# Designing an antibody against a bacterial DUF1971 protein

The target is a bacterial DUF1971 domain-containing protein: MPLNLTAYQKTPVFTQETIPKVLLHRHTTKEGSWGKISIISGQLCYRILTDPPEEYWLTPDSPGIVEPQVPHQVESLDPVEFYVEFYHEAES

The starting binder is an antibody Fv: VH: QVQLVQSGAEVKKPGSSVKVSCKASGGLFEYFVIHWVRQAPGQGLEYLGYIKLRHGRTNYNEKFKGRVTITADKSTSTAYMELSSLRSEDTAVYYCAREDRLTEYGSFDYWGQGTMVTVSS VL: DVVMTQSPLSLPVTLGQPASISCRSSQSVDHFLDGKFLYWFQQRPGQSPRRLIYKASTRDSGVPDRFSGSGSGTDFTLKISRVEAEDVGVYYCMQDLHSPPTFGQGTKLEIK

Here is the predicted structure of the unmutated complex.
Amino acid sequence: MPLNLTAYQKTPVFTQETIPKVLLHRHTTKEGSWGKISIISGQLCYRILTDPPEEYWLTPDSPGIVEPQVPHQVESLDPVEFYVEFYHEAES
Amino acid sequence: QVQLVQSGAEVKKPGSSVKVSCKASGGLFEYFVIHWVRQAPGQGLEYLGYIKLRHGRTNYNEKFKGRVTITADKSTSTAYMELSSLRSEDTAVYYCAREDRLTEYGSFDYWGQGTMVTVSS
Amino acid sequence: DVVMTQSPLSLPVTLGQPASISCRSSQSVDHFLDGKFLYWFQQRPGQSPRRLIYKASTRDSGVPDRFSGSGSGTDFTLKISRVEAEDVGVYYCMQDLHSPPTFGQGTKLEIK
């Protein structure tokens, strides 16, 4: 992650029941926008949509980093609580 | 290139069960969600439930409370919907439809041809 | 469940004239992450539904450009600029943001 990131948005806490549909499908952040997926409890599958897809299981000790414009999605099989923070690169 | 092919029409008596199959081809099957929808003659579309093919998790419309069961066989790329305790109002065309989560808006992008289930005495 | 309400339910149209179908949802189907989970389907007589529009306004491949979708939030519209005989059928809107997916009642388009 670049050193000059500025937070600009934080989502509500999501559960396995409230994950927005857009996050369950292939999506990206905007150009220059980074995401940090923070797990409060449980675990969350973070899938980077390479060919073949790569899966990472996120936990409270292992947050997810979303790089700008990288296609990805998330999935929950079991109870989870998490939120996402969005950052943009500082202009310099 | 993507296809959903359903089993043939069935005639059933009240109180019995029906099991409809939906075979998917094309795409990365394990990342599909298969939805089931029905349409009574002259009526609109009614949602029954889904199965997530990667891990077999299901969700059902509460209206069908314990009468619907959705399963899948990943080795044959086939989903199944079973409806029990059939009544005359269950007479409908039953459709499967795909959700492909490897695309941004892959919901209901392909539908099976439909399976007519007629419930009569 | 999110209620999807279509208007009109019956739409007789003269060949070559425009047609417009409204769909209103009981909850917003836009998401703050810039997602619109609103879809339009066409069901020709005796056929399975066919997806016409996704993301509220994006035509699927092979859908003629006389079909267009618009709207946001709770109010959406499908327009056909010039109705052709092959357009006869029932049109459904659907939302897939809130579980379960829900459909409008359908709008039957007929040539008068």
């Amino acid at each position: 992650m670049p050193l000059n990131l500025t937070a600009y948005q934080k989502t509500p806490v999501f559960t396995q029941e409230t994950i927005p549909k857009v996050l369950l499908h292939r999506h990206t952040t905007k150009e220059g926008s980074w995401g940090k997926i923070s797990i409060i409890s449980g675990q969350l599958c973070y899938r980077i949509l390479t060919d073949p897809p790569e899966e990472y299981w996120l936990t409270p000790d292992s947050p997810g980093i979303v790089e700008p414009q990288v296609p990805h999605q998330v999935e929950s099989l079991d109870p989870v609580e998490f939120y996402v923070e969005f950052y943009h690169e500082a202009e310099s | 290139q993507v296809q959903l092919v359903q089993s043939g029409a069935e005639v059933k008596k009240p109180g019995s069960s029906v099991k409809v199959s939906c075979k998917a081809s094309g795409g990365l099957f394990e990342y599909f969600v298969i939805h089931w929808v029905r349409q009574a003659p002259g009526q609109g579309l009614e949602y029954l439930g889904y199965i997530k093919l990667r891990h077999g998790r299901t969700n059902y419309n509460e209206k069908f409370k314990g009468r619907v069961t959705i399963t899948a066989d990943k080795s044959t790329s086939t989903a199944y919907m079973e409806l029990s305790s059939l009544r005359s109002e269950d007479t409908a065309v039953y459709y499967c439809a795909r959700e492909d989560r490897l695309t941004e808006y892959g919901s209901f992008d392909y539908w099976g041809q439909g399976t007519m289930v007629t419930v009569s005495s | 469940d999110v209620v999807m309400t279509q208007s009109p339910l019956s739409l007789p149209v003269t060949l070559g004239q425009p047609a417009s179908i409204s769909c209103r949802s009981s909850q917003s189907v836009d998401h703050f992450l810039d997602g619109k989970f609103l879809y339009w389907f066409q069901q020709r007589p005796g056929q399975s539904p066919r997806r016409l529009i996704y993301k509220a306004s994006t035509r699927d491949s092979g859908v003629p450009d006389r079909f267009s979708g618009s709207g946001s939030g709770t109010d959406f519209t499908l327009k056909i600029s010039r109705v052709e005989a092959e357009d006869v059928g029932v049109y459904y809107c659907m939302q897939d943001l809130h579980s379960p997916p829900t459909f409008g009642q359908g709008t039957k388009l007929e040539i008068k």

The site includes a helical stretch around target Lys21 and Val22, a loop bearing His25 and Arg26, and strands carrying Arg47, Glu55 and Glu75. Numbering is sequential along each chain. Binder residues are marked heavy-chain or light-chain, and all others belong to the target.

Every structure and effect on binding here comes from computation, not experiment. Each candidate is compared with the baseline, the best design so far.

## 1. Heavy-chain E104P and light-chain F37Y

The backbone of heavy-chain Glu104 hydrogen-bonds to His25, and light-chain Phe37 rests against Lys21 and Val22. Would these substitutions be expected to raise or lower binding?

Prediction: Lower it, most likely.

No reliable pose emerges, so contacts cannot explain the drop, and neither substitution can be blamed alone. The starting design remains the baseline.

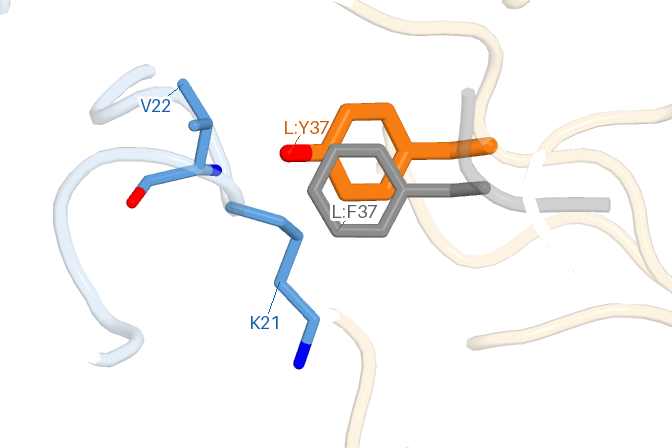
Light-chain F37Y, with the old side chain gray, the new one orange, and target Lys21 and Val22 blue. The close-ups each come from a single predicted structure, whose polar contacts are dashed; the description keeps to bonds found in a majority of the models.

## 2. Heavy-chain K52Q and S107D

Heavy-chain Lys52 grazes Glu75 and Ser76, while heavy-chain Ser107 just reaches His25. Does this pair improve affinity?

Prediction: Yes, modelled affinity improves.

The glutamine packs against Glu75 and hydrogen-bonds to it. The aspartate forms a salt bridge with Lys21 and a hydrogen bond with His25. Turning glancing contacts into polar bonds probably helps, and both substitutions carry forward.

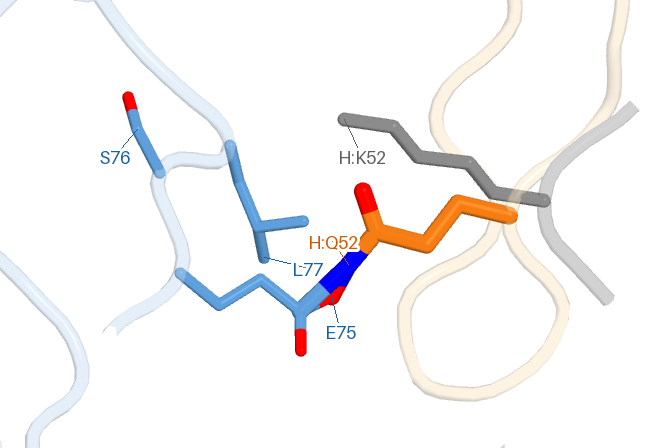
Heavy-chain K52Q beside target Glu75, Ser76 and Leu77.

## 3. Light-chain F37W

Light-chain Phe37 now lies against Lys21. Does binding rise with tryptophan here?

Prediction: No, it is expected to stay flat.

The larger ring meets the same lysine, apparently adding little. The baseline stands.

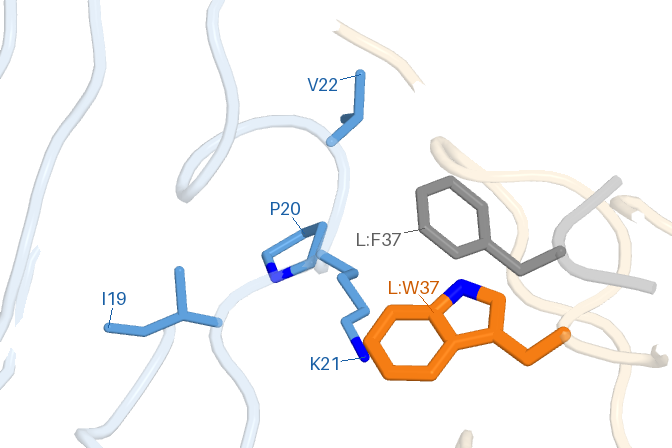
Light-chain F37W beside target Ile19 through Val22.

## 4. Light-chain F37W and L97Y

Light-chain Phe37 contacts Lys21, while light-chain Leu97 has no consistent partner. True or false: this pair boosts affinity.

Prediction: False; computed affinity stays level.

The tryptophan meets Lys21 and Val22, and the tyrosine only brushes Lys21. Extra aromatic bulk seems tolerated, but neither substitution is kept.

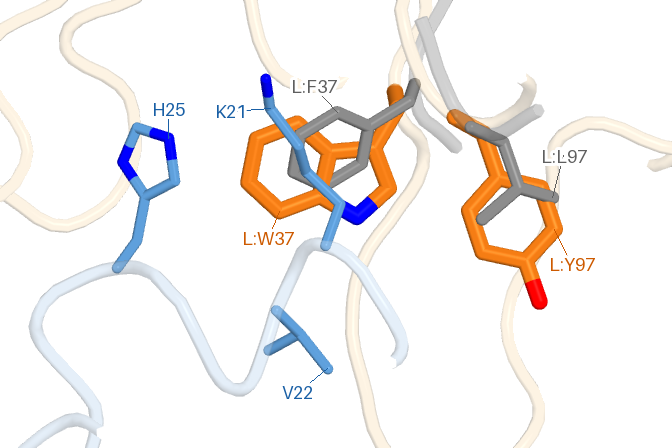
Light-chain F37W and L97Y with target Lys21, Val22 and His25.

## 5. Heavy-chain R101D

Heavy-chain Arg101 sits near the similarly charged Lys21, packs against Leu24 and His25, and makes backbone hydrogen bonds to Arg26 and Gln73. What happens with aspartate?

Prediction: Modelled binding gets much weaker.

No dependable pose results. Aspartate looks suited to Lys21, but may be too short to preserve the packing that positions this loop. The arginine stays.

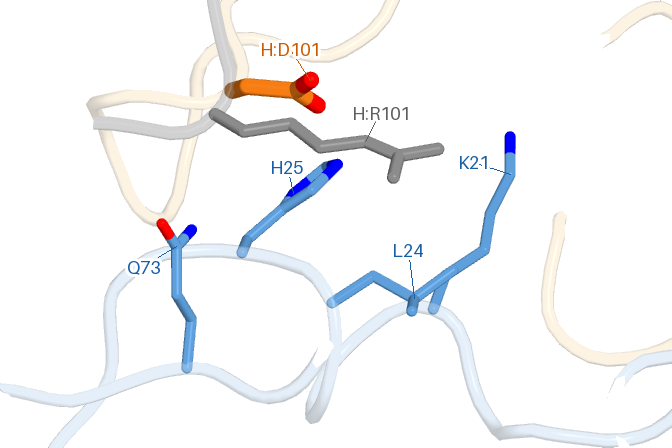
Heavy-chain R101D with target Lys21, Leu24, His25 and Gln73.

## 6. Heavy-chain G106N

Heavy-chain Gly106 skims His25. Would asparagine raise or lower binding?

Prediction: Neither; binding is likely unchanged.

The asparagine also skims His25, and contacts gained and lost nearby may cancel out. The baseline holds.

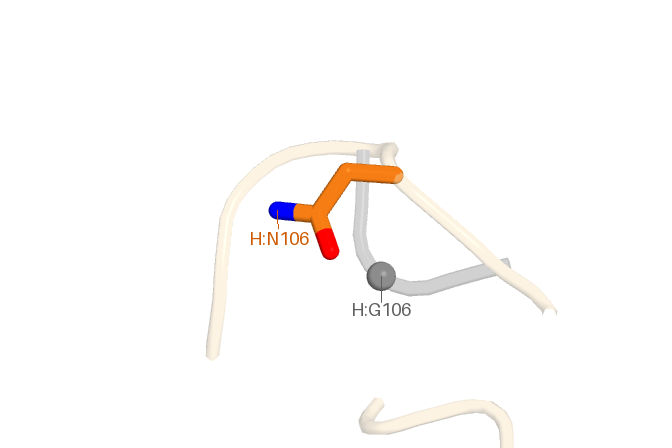
Heavy-chain G106N, with the old binder laid onto the new pose and no target residue close enough to draw.

## 7. Heavy-chain E99L

Heavy-chain Glu99 forms a salt bridge with Lys21, and both packs against and hydrogen-bonds to His25. Does leucine improve affinity?

Prediction: No, computed affinity drops sharply.

The pose is uncertain, but leucine can make neither polar bond, a plausible cause. The glutamate stays.

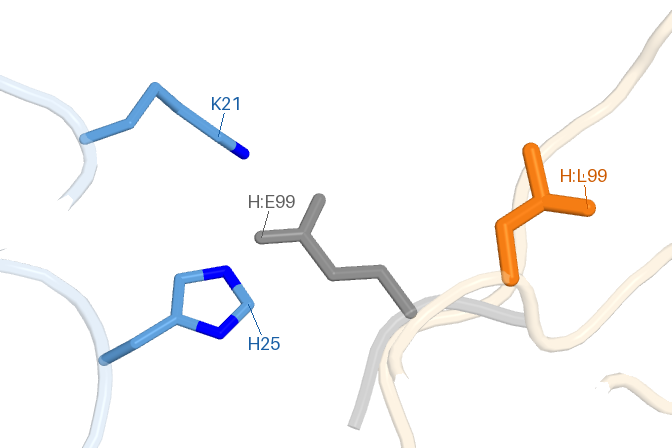
Heavy-chain E99L laid onto the earlier design's pose, with target Lys21 and His25.

## 8. Heavy-chain E99Y and R101Y

Heavy-chain Glu99 and Arg101 together hold the segment around His25. Does binding rise with two tyrosines?

Prediction: No, it is expected to fall steeply.

Heavy-chain Tyr99 meets His25 and bonds to the Arg26 backbone, but heavy-chain Tyr101 contacts only Gln73. The glutamate's salt bridge and several backbone hydrogen bonds vanish, suggesting that the rings disturb the loop's fit. Both are discarded.

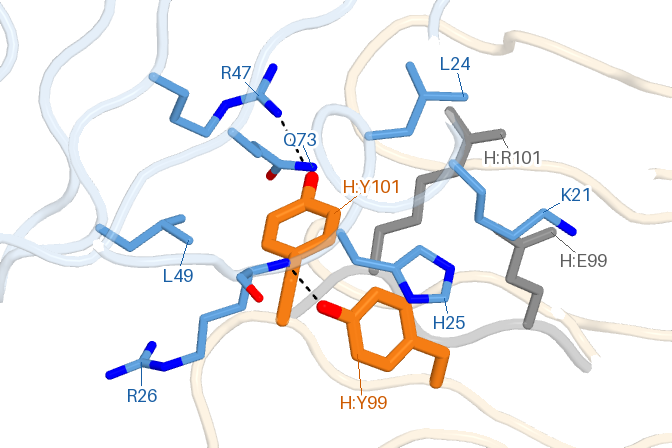
Heavy-chain E99Y and R101Y with target residues including Lys21, His25, Arg26 and Gln73.

## 9. Heavy-chain T103K and D107S

Heavy-chain Thr103 bonds to His25 through its backbone, and heavy-chain Asp107 engages Lys21 and His25. True or false: this pair boosts affinity.

Prediction: False; modelled affinity goes down.

The new lysine keeps the backbone bond, while the serine merely grazes His25. Losing the salt bridge probably hurts, though the added positive charge could too. The baseline is unchanged.

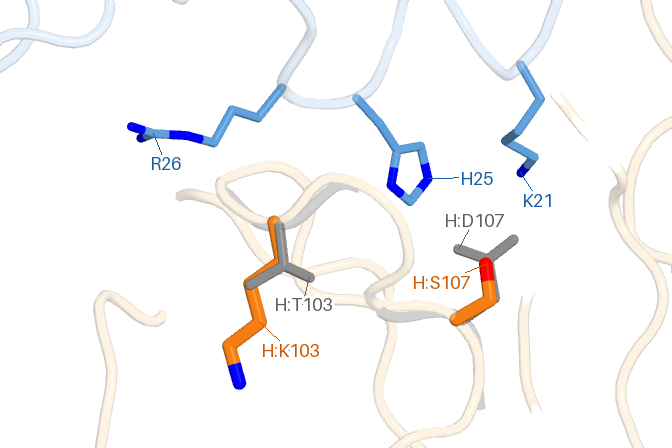
Heavy-chain T103K and D107S with target Lys21, His25 and Arg26.

## 10. Light-chain D34W and F37M

Light-chain Asp34 lies against Pro20, Lys21 and Val22, hydrogen-bonding to the backbone of the last two. Light-chain Phe37 contacts Lys21. What happens if both change?

Prediction: Computed binding gets weaker.

The methionine still meets Lys21, and the tryptophan covers Pro20, Val22, Leu23 and Phe86. That hydrophobic contact may not repay the lost hydrogen bonds. Neither is kept.

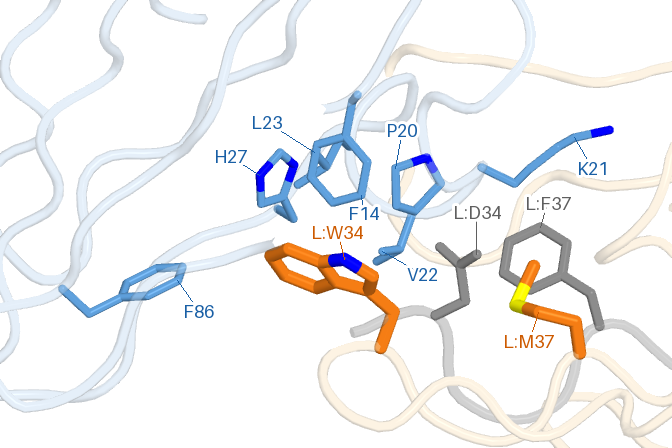
Light-chain D34W and F37M with target residues including Pro20 through Leu23 and Phe86.

## 11. Heavy-chain Q52N and R57K

Heavy-chain Gln52 touches and hydrogen-bonds to Glu75, and heavy-chain Arg57 forms a salt bridge with Glu17. Would this pair raise or lower binding?

Prediction: Neither; it likely stays about the same.

The asparagine retains the hydrogen bond, while the lysine trades Glu17 for packing and a backbone bond at Leu77. The exchange seems even, and the baseline stands.

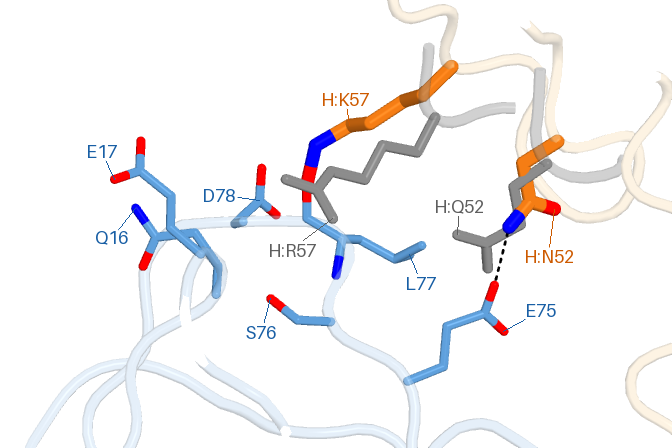
Heavy-chain Q52N and R57K with target residues including Glu17, Glu75 and Leu77.

## 12. Heavy-chain R57K and light-chain F37Y

Heavy-chain Arg57 pairs with Glu17, and light-chain Phe37 rests on Lys21. Does binding rise after these substitutions?

Prediction: Yes, it is expected to rise.

The new lysine only brushes Ser76 and Leu77. The tyrosine keeps the ring's packing and adds a hydrogen bond to the Lys21 backbone. Its hydroxyl may help, though this candidate does not isolate it. Both join the baseline.

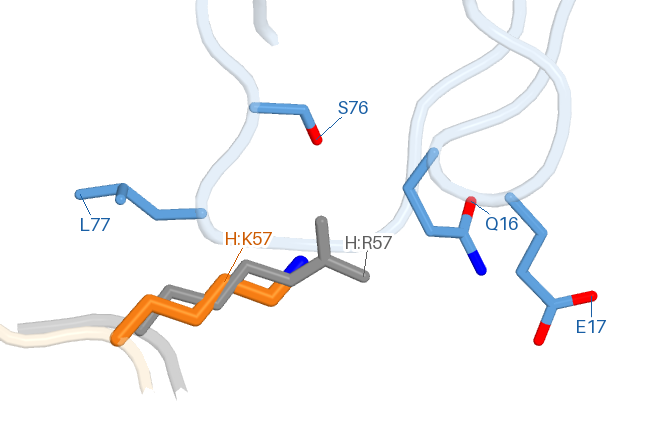
Heavy-chain R57K with target Gln16, Glu17, Ser76 and Leu77.

## 13. Heavy-chain G106S

Heavy-chain Gly106 still makes only faint contact with His25. True or false: serine boosts affinity.

Prediction: True, computed affinity goes up.

The serine's contact is just as faint and does not explain the gain. Contacts shift in both chains, and heavy-chain Glu99 loses its salt bridge, so the effect may come through loop shape. The serine carries forward.

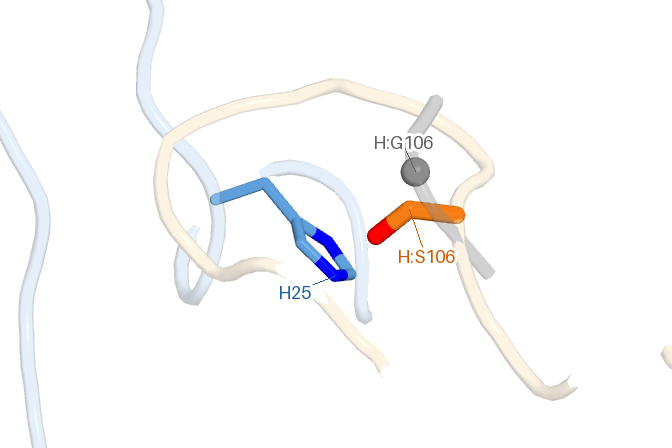
Heavy-chain G106S beside target His25.

## 14. Light-chain D96R

Light-chain Asp96 sits against Lys21 in a salt bridge. What happens with arginine?

Prediction: Modelled binding gets much weaker.

The arginine puts positive charge beside Lys21, and heavy-chain Asp107 also loses its bridge to that lysine. Repulsion is the likely cause, and the aspartate stays.

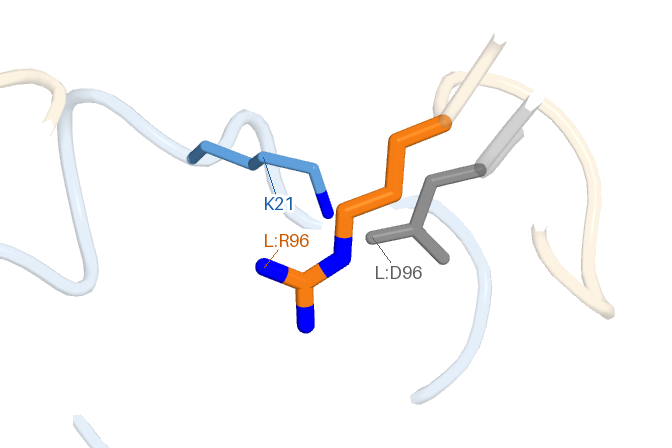
Light-chain D96R beside target Lys21.

## 15. Heavy-chain Q52Y and H55K

Heavy-chain Gln52 bonds to Glu75. Heavy-chain His55 hydrogen-bonds to Glu55 and Glu75 while nestling against Trp57, Glu75 and Leu77. Would this pair raise or lower binding?

Prediction: Lower it greatly, most likely.

The tyrosine preserves the Glu75 contacts, but the lysine keeps only Leu77. Despite the nearby acids, a flexible cation may be a poor replacement for the histidine ring, and the tyrosine's bulk could also contribute. Both are discarded.

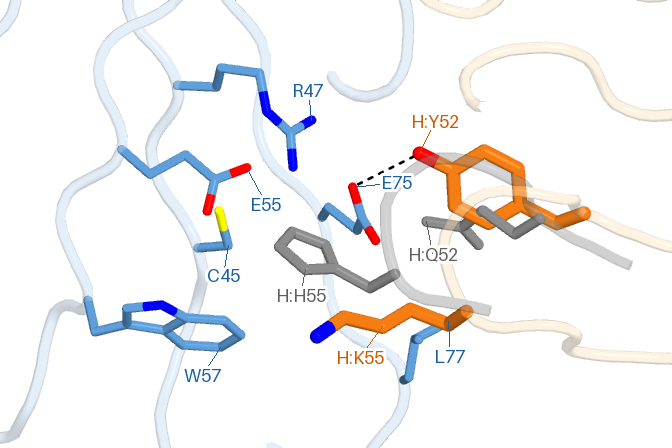
Heavy-chain Q52Y and H55K with target residues including Glu55, Trp57, Glu75 and Leu77.

## 16. Heavy-chain H55I and L102V

Heavy-chain His55 engages Glu55, Trp57, Glu75 and Leu77, while heavy-chain Leu102 leans on Leu49. Does this pair improve affinity?

Prediction: No, computed affinity drops.

The valine still reaches Leu49, but the isoleucine touches only Leu77. Losing the histidine's mix of packing and hydrogen bonding is again a plausible cause. The baseline holds.

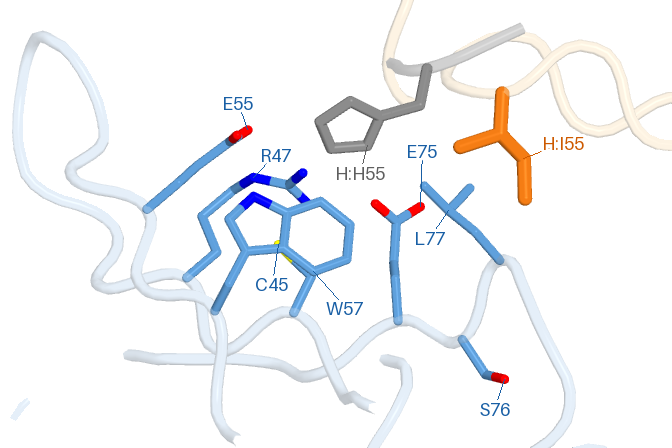
Heavy-chain H55I with target residues including Glu55, Trp57, Glu75 and Leu77.

## 17. Heavy-chain Y31F and E104P

Heavy-chain Tyr31 lies against Arg47 and Leu49. Heavy-chain Glu104 now only skims Val22, His25, Arg26 and His27. Does binding rise after these substitutions?

Prediction: Yes, modelled binding rises.

The phenylalanine extends the packing to Pro53. The proline grazes His25 and Arg26, while neighbouring heavy-chain Tyr105 gains contacts with Lys21 and His25. Broader packing or a stiffer loop could contribute. Since candidate 1 also contains this proline, its effect may depend on the surrounding sequence. Both substitutions are kept.

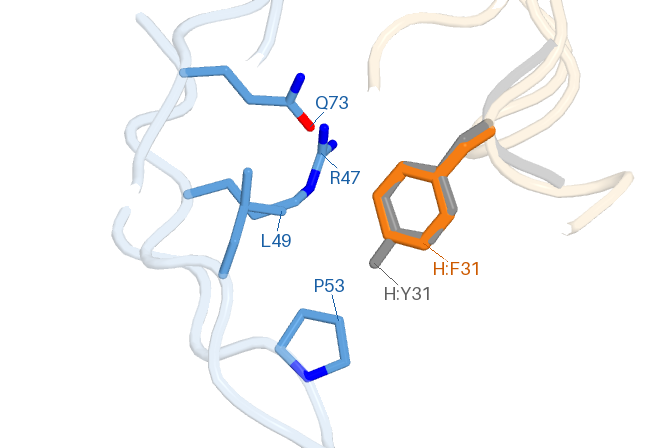
Heavy-chain Y31F with target Arg47, Leu49, Pro53 and Gln73.

## 18. Heavy-chain R54Q

Heavy-chain Arg54 presses against the similarly charged Arg47 and forms a salt bridge with Glu55. True or false: glutamine boosts affinity.

Prediction: False; computed affinity goes down.

The glutamine stays against Arg47 and hydrogen-bonds to it and Gln73. Losing the salt bridge apparently costs more than these bonds and the relief from repulsion return. The arginine stays.

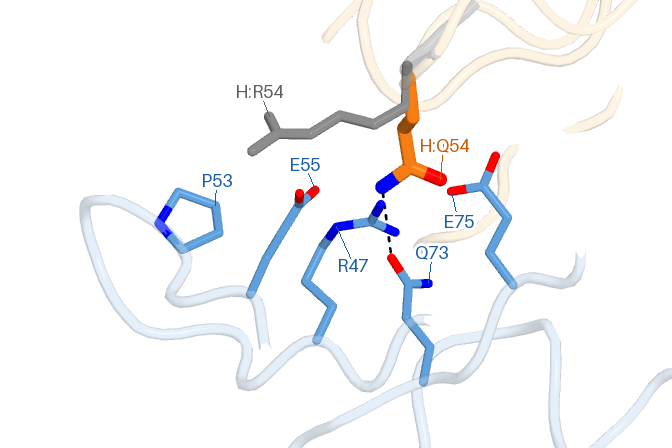
Heavy-chain R54Q with target residues including Arg47, Glu55 and Gln73.

## The resulting design

The best design is candidate 17, which combines heavy-chain Y31F, K52Q, R57K, E104P, G106S and S107D with light-chain F37Y. It is predicted to bind far better than the start, with a confidently modelled interface.

Its sequence is: VH: QVQLVQSGAEVKKPGSSVKVSCKASGGLFEFFVIHWVRQAPGQGLEYLGYIQLRHGKTNYNEKFKGRVTITADKSTSTAYMELSSLRSEDTAVYYCAREDRLTPYSDFDYWGQGTMVTVSS VL: DVVMTQSPLSLPVTLGQPASISCRSSQSVDHFLDGKYLYWFQQRPGQSPRRLIYKASTRDSGVPDRFSGSGSGTDFTLKISRVEAEDVGVYYCMQDLHSPPTFGQGTKLEIK

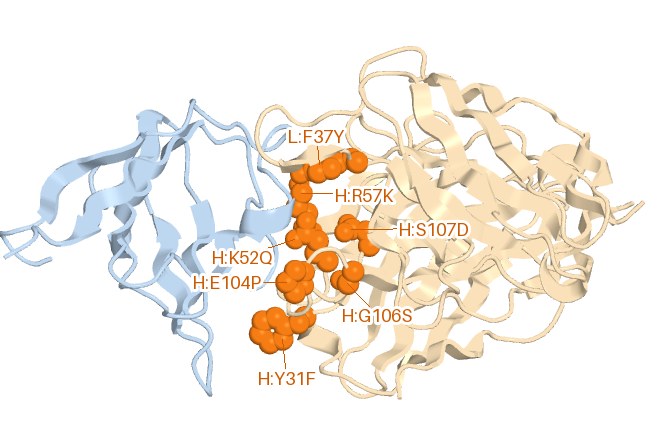
The whole final complex, with the target pale blue, the binder pale orange and side chains that differ from the start as orange spheres.

## What this target wants

Around target Lys21 and His25, the predictions favor acids and hydrogen bonds. Heavy-chain Asp107 and light-chain Asp96 pair with the lysine, and heavy-chain Glu99 bonds to the histidine. Light-chain Asp34 and Tyr37 hold the nearby backbone, while heavy-chain Arg101 supplies long-chain packing and backbone bonds. Small, polar serine is favored at heavy-chain 106, although it scarcely meets the target.

Along the target's strands, they favor an aromatic ring at heavy-chain 31 against Arg47 and Leu49, and heavy-chain Arg54 opposite Glu55. Heavy-chain His55 combines a hydrogen bond to Glu55 with packing against Trp57 and Leu77.

The predictions argue against positive charge at light-chain 96, swapping the interface acids for hydrophobic residues, and replacing heavy-chain Arg54 or Arg101 merely because a like charge is near. Larger rings at light-chain 37 and 97 bring no expected gain.